# Editing a minibinder against a bacterial HD domain protein

A tyrosine stands on a helix of this target, a bacterial HD domain-containing protein, with a histidine just before it in the chain. The starting design, a 64-residue minibinder, gathered its C-terminal end around that pair.

Target sequence: MNTEALIEKYFPDLAGRAIVLEHSRLVAAKALRIAATLGNGVDLKFIREAAMLHDIGICRTAAPGIGCHGSDHYLCHGIHGRAILEAEGLPRHALVCERHIGVGLTAEDIRDGELPLPHRTMAPTCIEEEIISFADLFYSKTPETLSVEKSAAVVRAGLARFGSGKTAIFDRWLGLFGNPSPGAP

Starting binder: MEKQTFLGRQLSKDPIPNFEEQFKKVLGPDKDPSKATFKDALEFFEKKGAKNPQETLNEKMLDL

In silico complex, binder last:
Amino acid sequence: MNTEALIEKYFPDLAGRAIVLEHSRLVAAKALRIAATLGNGVDLKFIREAAMLHDIGICRTAAPGIGCHGSDHYLCHGIHGRAILEAEGLPRHALVCERHIGVGLTAEDIRDGELPLPHRTMAPTCIEEEIISFADLFYSKTPETLSVEKSAAVVRAGLARFGSGKTAIFDRWLGLFGNPSPGAP
Amino acid sequence: MEKQTFLGRQLSKDPIPNFEEQFKKVLGPDKDPSKATFKDALEFFEKKGAKNPQETLNEKMLDL
């Protein structure tokens, strides 16, 4: 399907649209480079489409600094993306939206922090979803660093503060997927 | 190492100067920023004078 047309439908503000399109293209490109190295039956069309759409729910959040003028907490962008894509008849892509944040949010993460999310685990469940979440870790939507790919060391350091469970997931993904991007050690 | 909440971890990523001291000063001595709940974070920014605490907190989340 035309993923960019779908993003344009939900992002009437041109500044917010440009930010989400660039971020999504960078994540999709990295996810596809990783998928190309695996040489097995991973669903490349799904990876491209779901990576492009993974942040569509940001349009529902109050993030005026990136041109998004919704009313909800940014942390809810995953469940909003799920709701949008379910309504568009894309239930498989919708689940990527919900599951993509960090290395995954567990029900325990949500309960312990009293996060404004349903009390269920929201983490990747298959290789395609894991590839997309892994690629996403390397890019921020912060305007100053939008196109700057983080190093694996920077990503890992950011995850280390959550504890060994999160860094263990990242280390497993790094071992499985590599880091096929410029400047990676 | 102490277990941190997801939000405690996220808030420590871009350090606010003297964050632990300020967190306890604003919210009370029994509050631990490493175990911050979502409500704690919103209250902290509100009491620090943020015009829109939700938007301020959302800006801390843009790497997610």
């Amino acid at each position: 399907m035309n993923t960019e047309a779908l993003i344009e439908k939900y992002f009437p503000d041109l500044a917010g649209r440009a930010i989400v399109l660039e971020h999504s293209r960078l994540v999709a490109a990295k996810a596809l480079r990783i998928a190309a190295t695996l040489g097995n039956g991973v669903d490349l069309k799904f990876i491209r489409e779901a990576a492009m759409l993974h942040d569509i729910g940001i349009c529902r959040t109050a993030a005026p600094g990136i041109g998004c003028h919704g009313s909800d907490h940014y942390l809810c962008h995953g469940i909003h993306g799920r709701a949008i894509l379910e309504a568009e008849g894309l239930p498989r892509h919708a689940l990527v939206c919900e599951r993509h944040i960090g290395v995954g949010l567990t029900a325990e993460d949500i309960r312990d922090g009293e996060l404004p999310l349903p009390h269920r685990t929201m983490a990747p469940t298959c290789i395609e979803e894991e590839i997309i979440s892994f690629a996403d870790l390397f890019y921020s939507k912060t305007p100053e660093t939008l196109s700057v790919e983080k190093s694996a060391a920077v990503v890992r350091a950011g995850l280390a503060r959550f504890g060994s469970g999160k860094t263990a997931i990242f280390d497993r993904w790094l071992g499985l997927f590599g880091n096929p991007s410029p400047g990676a050690p | 190492m102490e277990k941190q909440t997801f939000l405690g971890r996220q808030l420590s990523k871009d350090p606010i100067p003297n964050f632990e001291e300020q967190f306890k000063k604003v919210l009370g001595p029994d509050k631990d920023p490493s175990k911050a709940t979502f409500k704690d974070a919103l209250e902290f920014f509100e009491k620090k004078g943020a015009k829109n605490p939700q938007e301020t907190l959302n800006e801390k989340m843009l790497d997610l």

All structures and binding effects here were computed rather than measured, and they may be mistaken.

The tyrosine was target Y74, and it was met by binder N58, M61, L62 and L64. Binder F38 lay against target H73, L115 and P116, while F6 and R9, on the binder's first helix, reached target F162. Each variant was compared with the reference, meaning the best design up to that point, initially the starting binder. Edits always refer to binder residues.

## E55→F/L62→N

For the E55→F/L62→N variant, predicted affinity fell far below that of the reference. No reliable pose emerged. In the reference, E55 on the binder's fourth helix rested against target A62 and P64. Binder L62, in the tail, touched target I66 and Y74 and shared a backbone hydrogen bond with K141. Asparagine may have been too polar for that spot, though either edit could have been responsible.

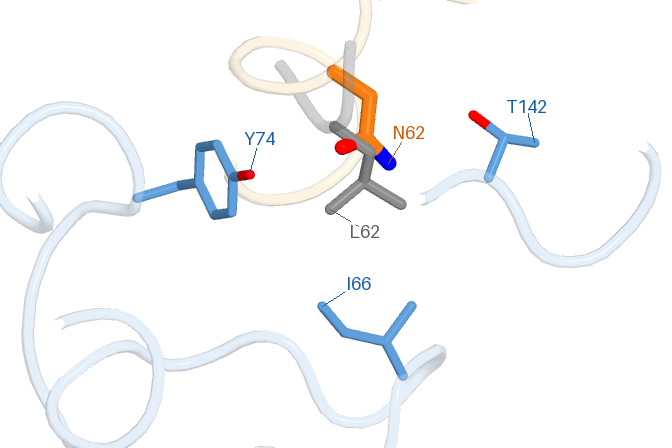
L62→N laid onto the earlier pose near target I66, Y74 and T142, with the old side chain gray, the new one orange and target residues blue. Each close-up shows one of several predicted models, with close polar atoms joined by dashes; some don't hold up in repeat predictions, and the text doesn't count them.

## E55→A/N58→L

The E55→A/N58→L form was predicted to grip the target much less tightly, and it could not be placed with confidence. Binder N58, also on the fourth helix, had hydrogen-bonded to the backbone of target A62 and Y74. Leucine is similar in size but has no amide to make such bonds, and alanine offered less surface at position 55.

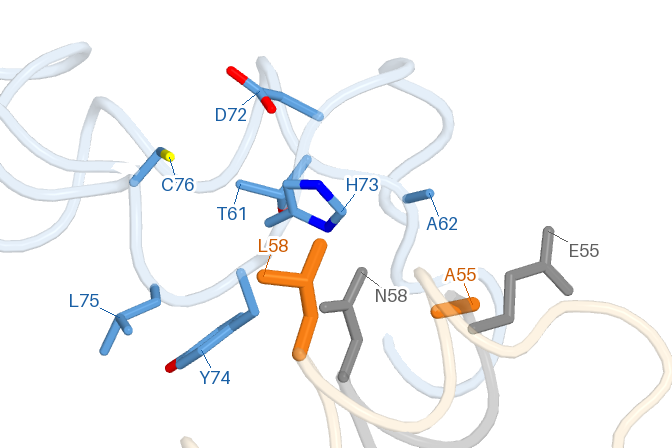
N58→L and E55→A laid onto the earlier pose beside target A62, H73 and Y74.

## K39→M/L64→K

With K39→M/L64→K, the reference remained by far the better predicted binder. The variant's pose was uncertain. Binder K39 had made no lasting contact, whereas the terminal L64 had leaned on target I101 and bonded through its backbone to Y74 and K141. Putting a charge beside that nonpolar isoleucine was the likelier problem.

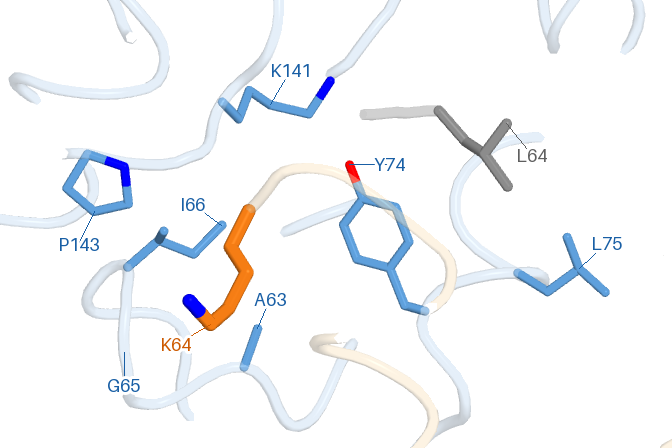
L64→K laid onto the earlier pose near target I66, Y74 and K141.

## F38→Y/N58→K

Once F38→Y/N58→K was made, the modelled interaction was badly undermined. On the binder's third helix, Y38 kept the phenylalanine's contacts, added target L75 and hydrogen-bonded to H73. Binder K58 touched target A63 and Y74 but lost the asparagine's bonds to the backbone, and binder M61 left Y74. These losses around the target tyrosine plausibly outweighed the gains.

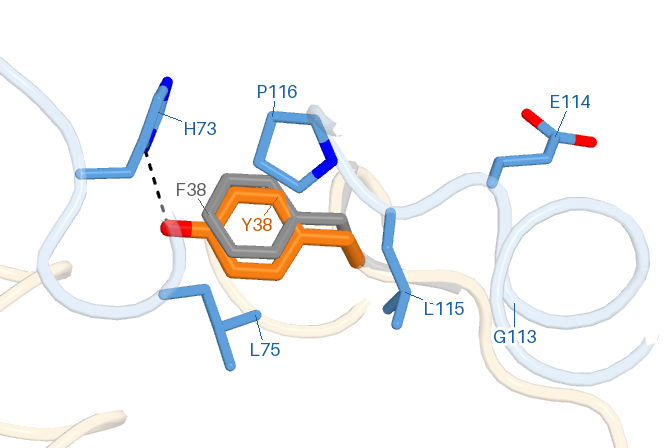
F38→Y among target H73, L75, L115 and P116.

## F38→T/N58→I

With F38→T/N58→I in place, predicted binding fell steeply. The binder adopted a different pose, with T38 hydrogen-bonding to target D109 and I58 lying against target H73, L75 and L115. Both positions had left their original backbone partners, so the new contacts replaced the old arrangement instead of adding to it.

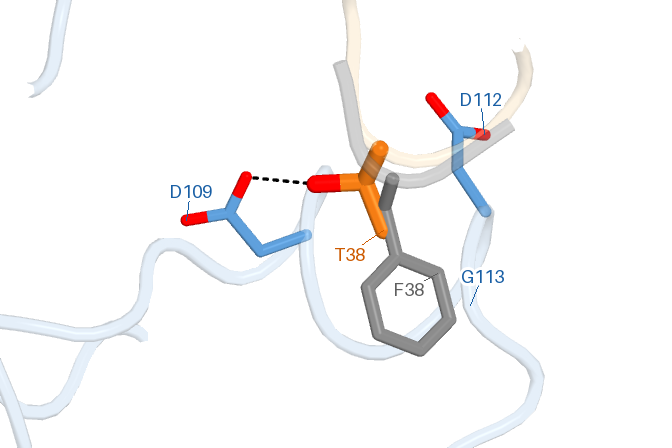
F38→T near target D109, D112 and G113, with the old binder laid onto the new pose.

## E55→F/L62→M

Computed binding under E55→F/L62→M was severely impaired, and no dependable pose was found. Methionine, unlike asparagine, kept position 62 nonpolar, yet the result was similar. Perhaps the shared phenylalanine was too bulky beside target A62 and P64, or perhaps position 62 needed leucine's branched shape.

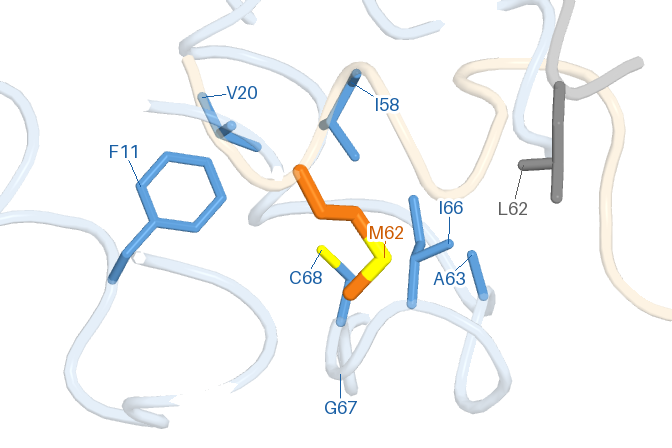
L62→M laid onto the earlier pose near target A63, I66 and C68.

## Q4→W/R9→W/N58→Q

For the Q4→W/R9→W/N58→Q variant, predicted affinity fell. Binder W4, near the N-terminus, settled against target R161, and W9 reproduced the arginine's contacts with target G158, R161 and F162. Binder Q58 still touched target H73 and Y74 but no longer bonded to the backbone. Glutamine's extra carbon may have carried the amide out of position.

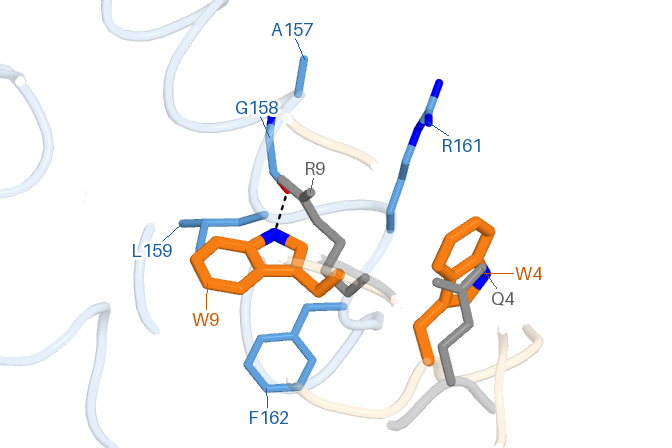
R9→W and Q4→W beside target G158, R161 and F162.

## F6→Y/L42→V

The F6→Y/L42→V form gripped the target far less tightly in the prediction. Binder F6 had nestled among target L75, L105, L115 and F162. Tyrosine gave up L75 and L115 and touched D109, suggesting that its hydroxyl suited this oily patch poorly. On the binder's third helix, V42 lost the leucine's faint contact with target H73.

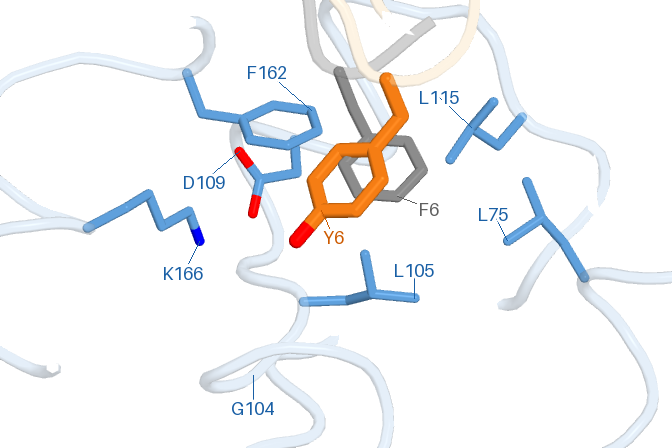
F6→Y with target L75, L105, D109, L115 and F162.

## Q4→E/F38→Q

Against Q4→E/F38→Q, the reference was expected to be much the stronger binder. Binder E4 formed a salt bridge with target R161, and Q38 hydrogen-bonded to target H73 while losing L115. Elsewhere, binder Q54 lost its bonds to target S71 and H73, and binder L64 left target I101. An exposed salt bridge competes with water and may have been poor compensation.

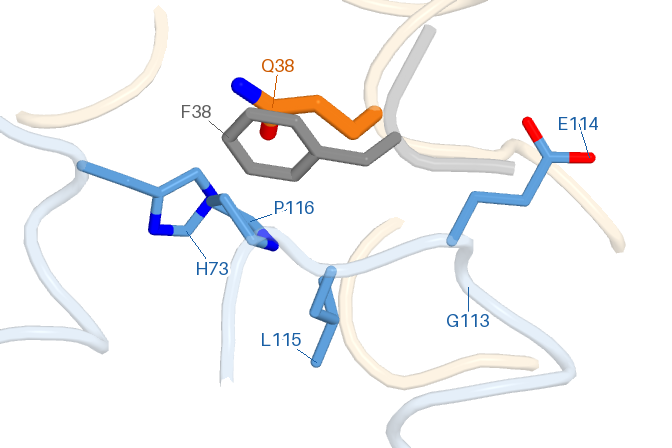
F38→Q near target H73, G113, L115 and P116.

## T37→I/L62→K

Once T37→I/L62→K was made, the predicted interaction was greatly weakened, leaving no trustworthy pose. Binder T37, in the loop before the third helix, had touched target G113 and E114. Isoleucine removed its hydroxyl, while lysine brought a charge to the nonpolar contact with target I66 and Y74. Either could have been costly.

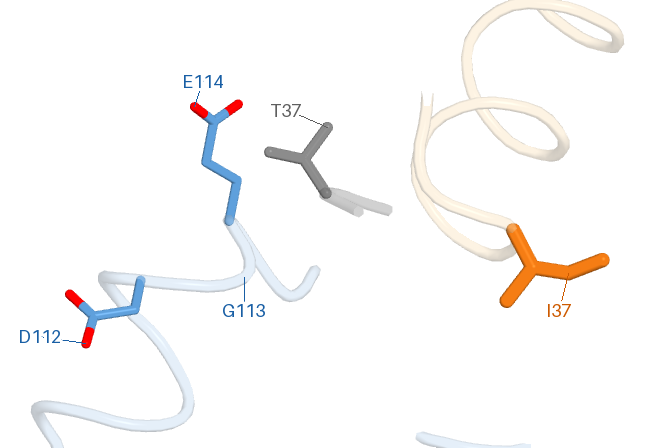
T37→I laid onto the earlier pose beside target D112, G113 and E114.

## F38→L/Q54→E/L64→G

With F38→L/Q54→E/L64→G in place, expected binding dropped sharply, and the pose was unresolved. Binder Q54, on the fourth helix, had bonded to target H73 and the backbone of S71. Glutamate cannot donate a hydrogen bond as glutamine does. Glycine also removed the side chain facing target I101, and leucine replaced the ring facing target P116, so no single cause stood out.

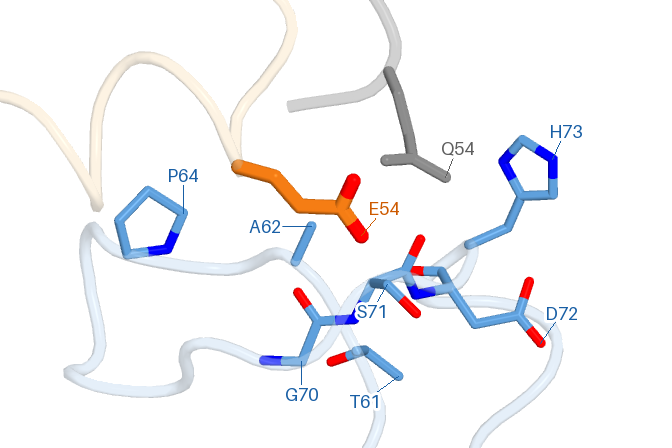
Q54→E laid onto the earlier pose near target S71, D72 and H73.

## R9→Q/Q10→H/M61→L

Predicted binding under R9→Q/Q10→H/M61→L was improved. Binder Q9 stayed against target R161 and F162, although the bond to G158 disappeared, and H10 turned a glancing touch on F162 into a real contact. In the tail, L61 reached target L75 as well as Y74, and binder D63 gained a hydrogen bond to target S140 and a salt bridge with K150. Closer packing and less positive charge beside target R161 may both have helped. This variant became the reference.

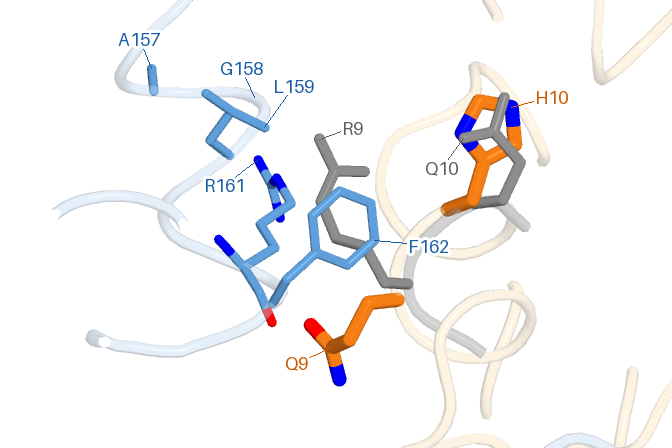
R9→Q and Q10→H beside target G158, R161 and F162.

## K3→R/F38→I/L62→E

For the K3→R/F38→I/L62→E variant, computed affinity fell a long way, with no convincing pose. Binder K3 had had no stable partner. Isoleucine put a β-branched side chain into the helix facing target H73, and glutamate put a charge against target I66 and Y74. The latter echoed the earlier losses involving binder L62.

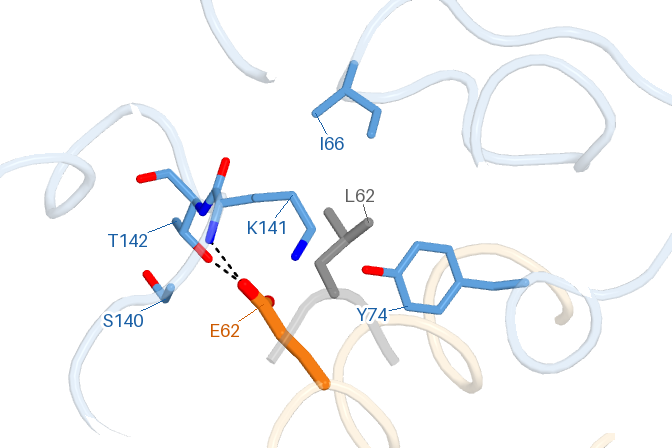
L62→E near target I66, Y74 and K141.

## K13→G/D14→G

The K13→G/D14→G form was modelled as gripping the target more tightly. Binder K13, at the end of the first helix, had pressed against target R161, which G13 only grazed. Position 14 had no persistent contact before or after. Binder F38 regained target L115 as binder L7 lost it. The contacts explained little, but removing a lysine beside an arginine may have eased repulsion. Both glycines entered the reference.

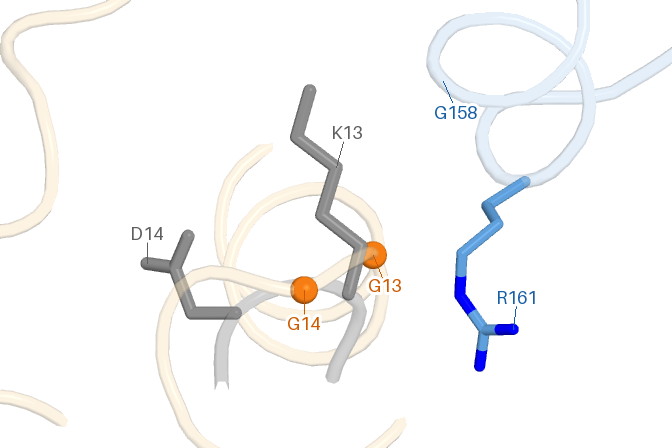
K13→G and D14→G near target G158 and R161.

## Q4→N/Q9→R

With Q4→N/Q9→R, the reference was roughly matched as a predicted binder. Binder N4 lost a marginal contact with target R161. The restored R9 lay against target R161 and F162, as glutamine had, and bonded to the backbone of F162. Position 9 thus seemed to accept either residue, at least with G13 present. The reference was kept.

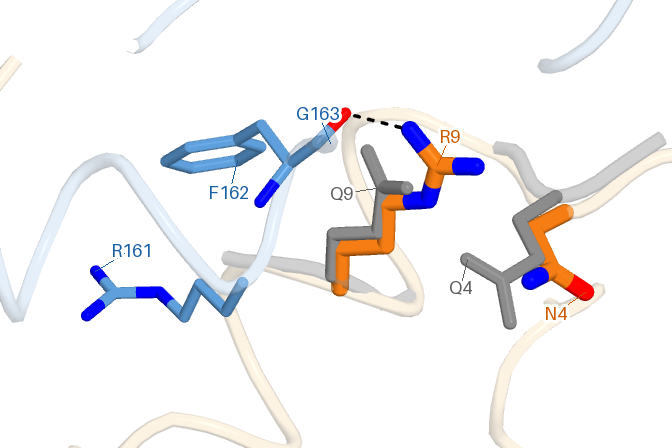
Q9→R and Q4→N beside target R161, F162 and G163.

## F38→N/L64→F

Once F38→N/L64→F was made, the predicted interaction was strengthened. Binder N38 gave up the ring's packing but hydrogen-bonded to target H73 and kept the backbone bond with G113. Binder F64 extended beyond target I101 to G102 and F162, and its backbone now bonded to H77 instead of Y74 and K141. Binder F6 and L7 picked up target L75 and L115, respectively, perhaps covering for the missing ring. Neither edit was tested alone, and both passed into the reference.

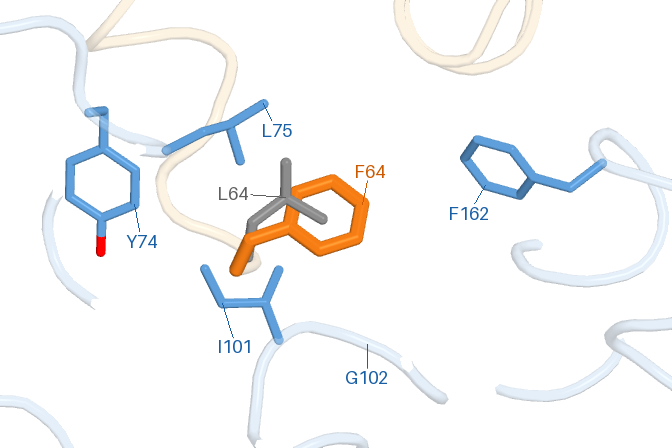
L64→F among target Y74, L75, I101, G102 and F162.

## T37→V/L61→V

With T37→V/L61→V in place, modelled binding fell heavily, and no pose was credible. Binder T37 had touched target E114, and binder L61 had rested on target Y74. Valine removed the hydroxyl at position 37, as isoleucine had, and may have been too short at position 61.

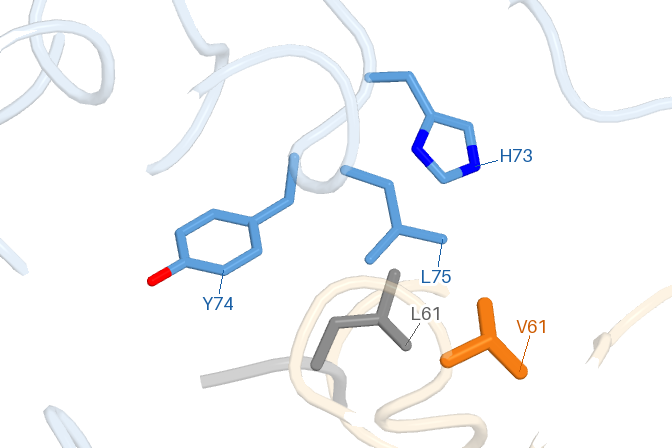
L61→V laid onto the earlier pose beside target H73, Y74 and L75.

## E55→P/N58→Q

Expected binding under E55→P/N58→Q was greatly impaired, again without a secure pose. Binder N58 had by then been bonding to the backbone of target A62, D72 and Y74, a fit that glutamine probably could not reproduce. Proline, which lacks a backbone NH, may also have distorted the helix facing target A62 and P64.

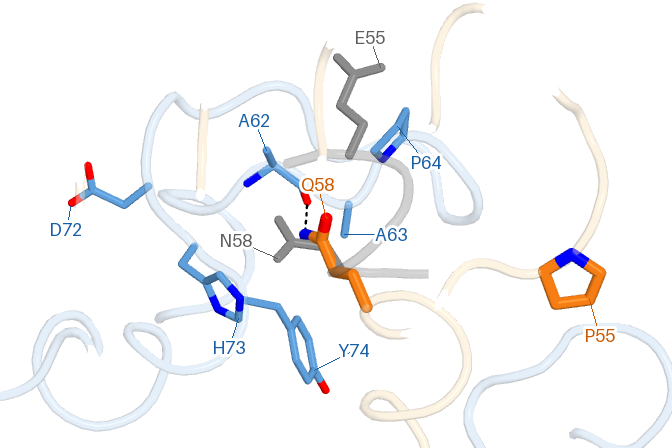
N58→Q and E55→P laid onto the earlier pose near target A62, P64, D72 and Y74.

## The final design and what the target wants

The best design carried R9→Q/Q10→H/K13→G/D14→G/F38→N/M61→L/L64→F. It was predicted to bind far better than the starting binder, and its interface was modelled with confidence.

Final binder: MEKQTFLGQHLSGGPIPNFEEQFKKVLGPDKDPSKATNKDALEFFEKKGAKNPQETLNEKLLDF

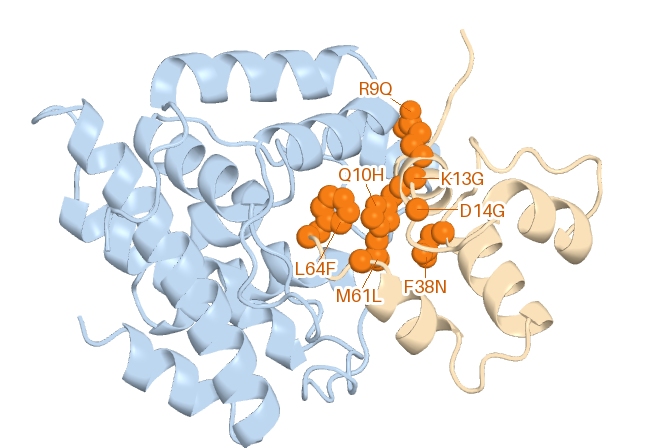
The whole final complex, with the target pale blue, the binder pale orange and side chains that differ from the start as orange spheres.

Because edits always came in groups, each positional preference is an inference. Around target Y74, the predictions favored asparagine at binder position 58, whose short amide suits the target backbone, and leucines at 61 and 62. They favored glutamate at 55 and threonine at 37, although the contacts did not show why. Every variant that replaced T37, E55, N58 or L62 fared worse.

For the nonpolar surface spanning target L75, I101, L105 and F162, the predictions favored phenylalanines at binder positions 6 and 64. Position 38 needed no ring when asparagine, bonding to target H73, came together with F64. Near target R161 and F162, they favored glutamine or arginine at 9, histidine at 10 and glycines at 13 and 14. Binder D63 supplied a negative partner for target K150.

The predictions argued against polar or charged side chains at 62, lysine or glycine at 64, a hydroxyl on the ring at 6, and any trade of N58's hydrogen bonds for extra contacts elsewhere.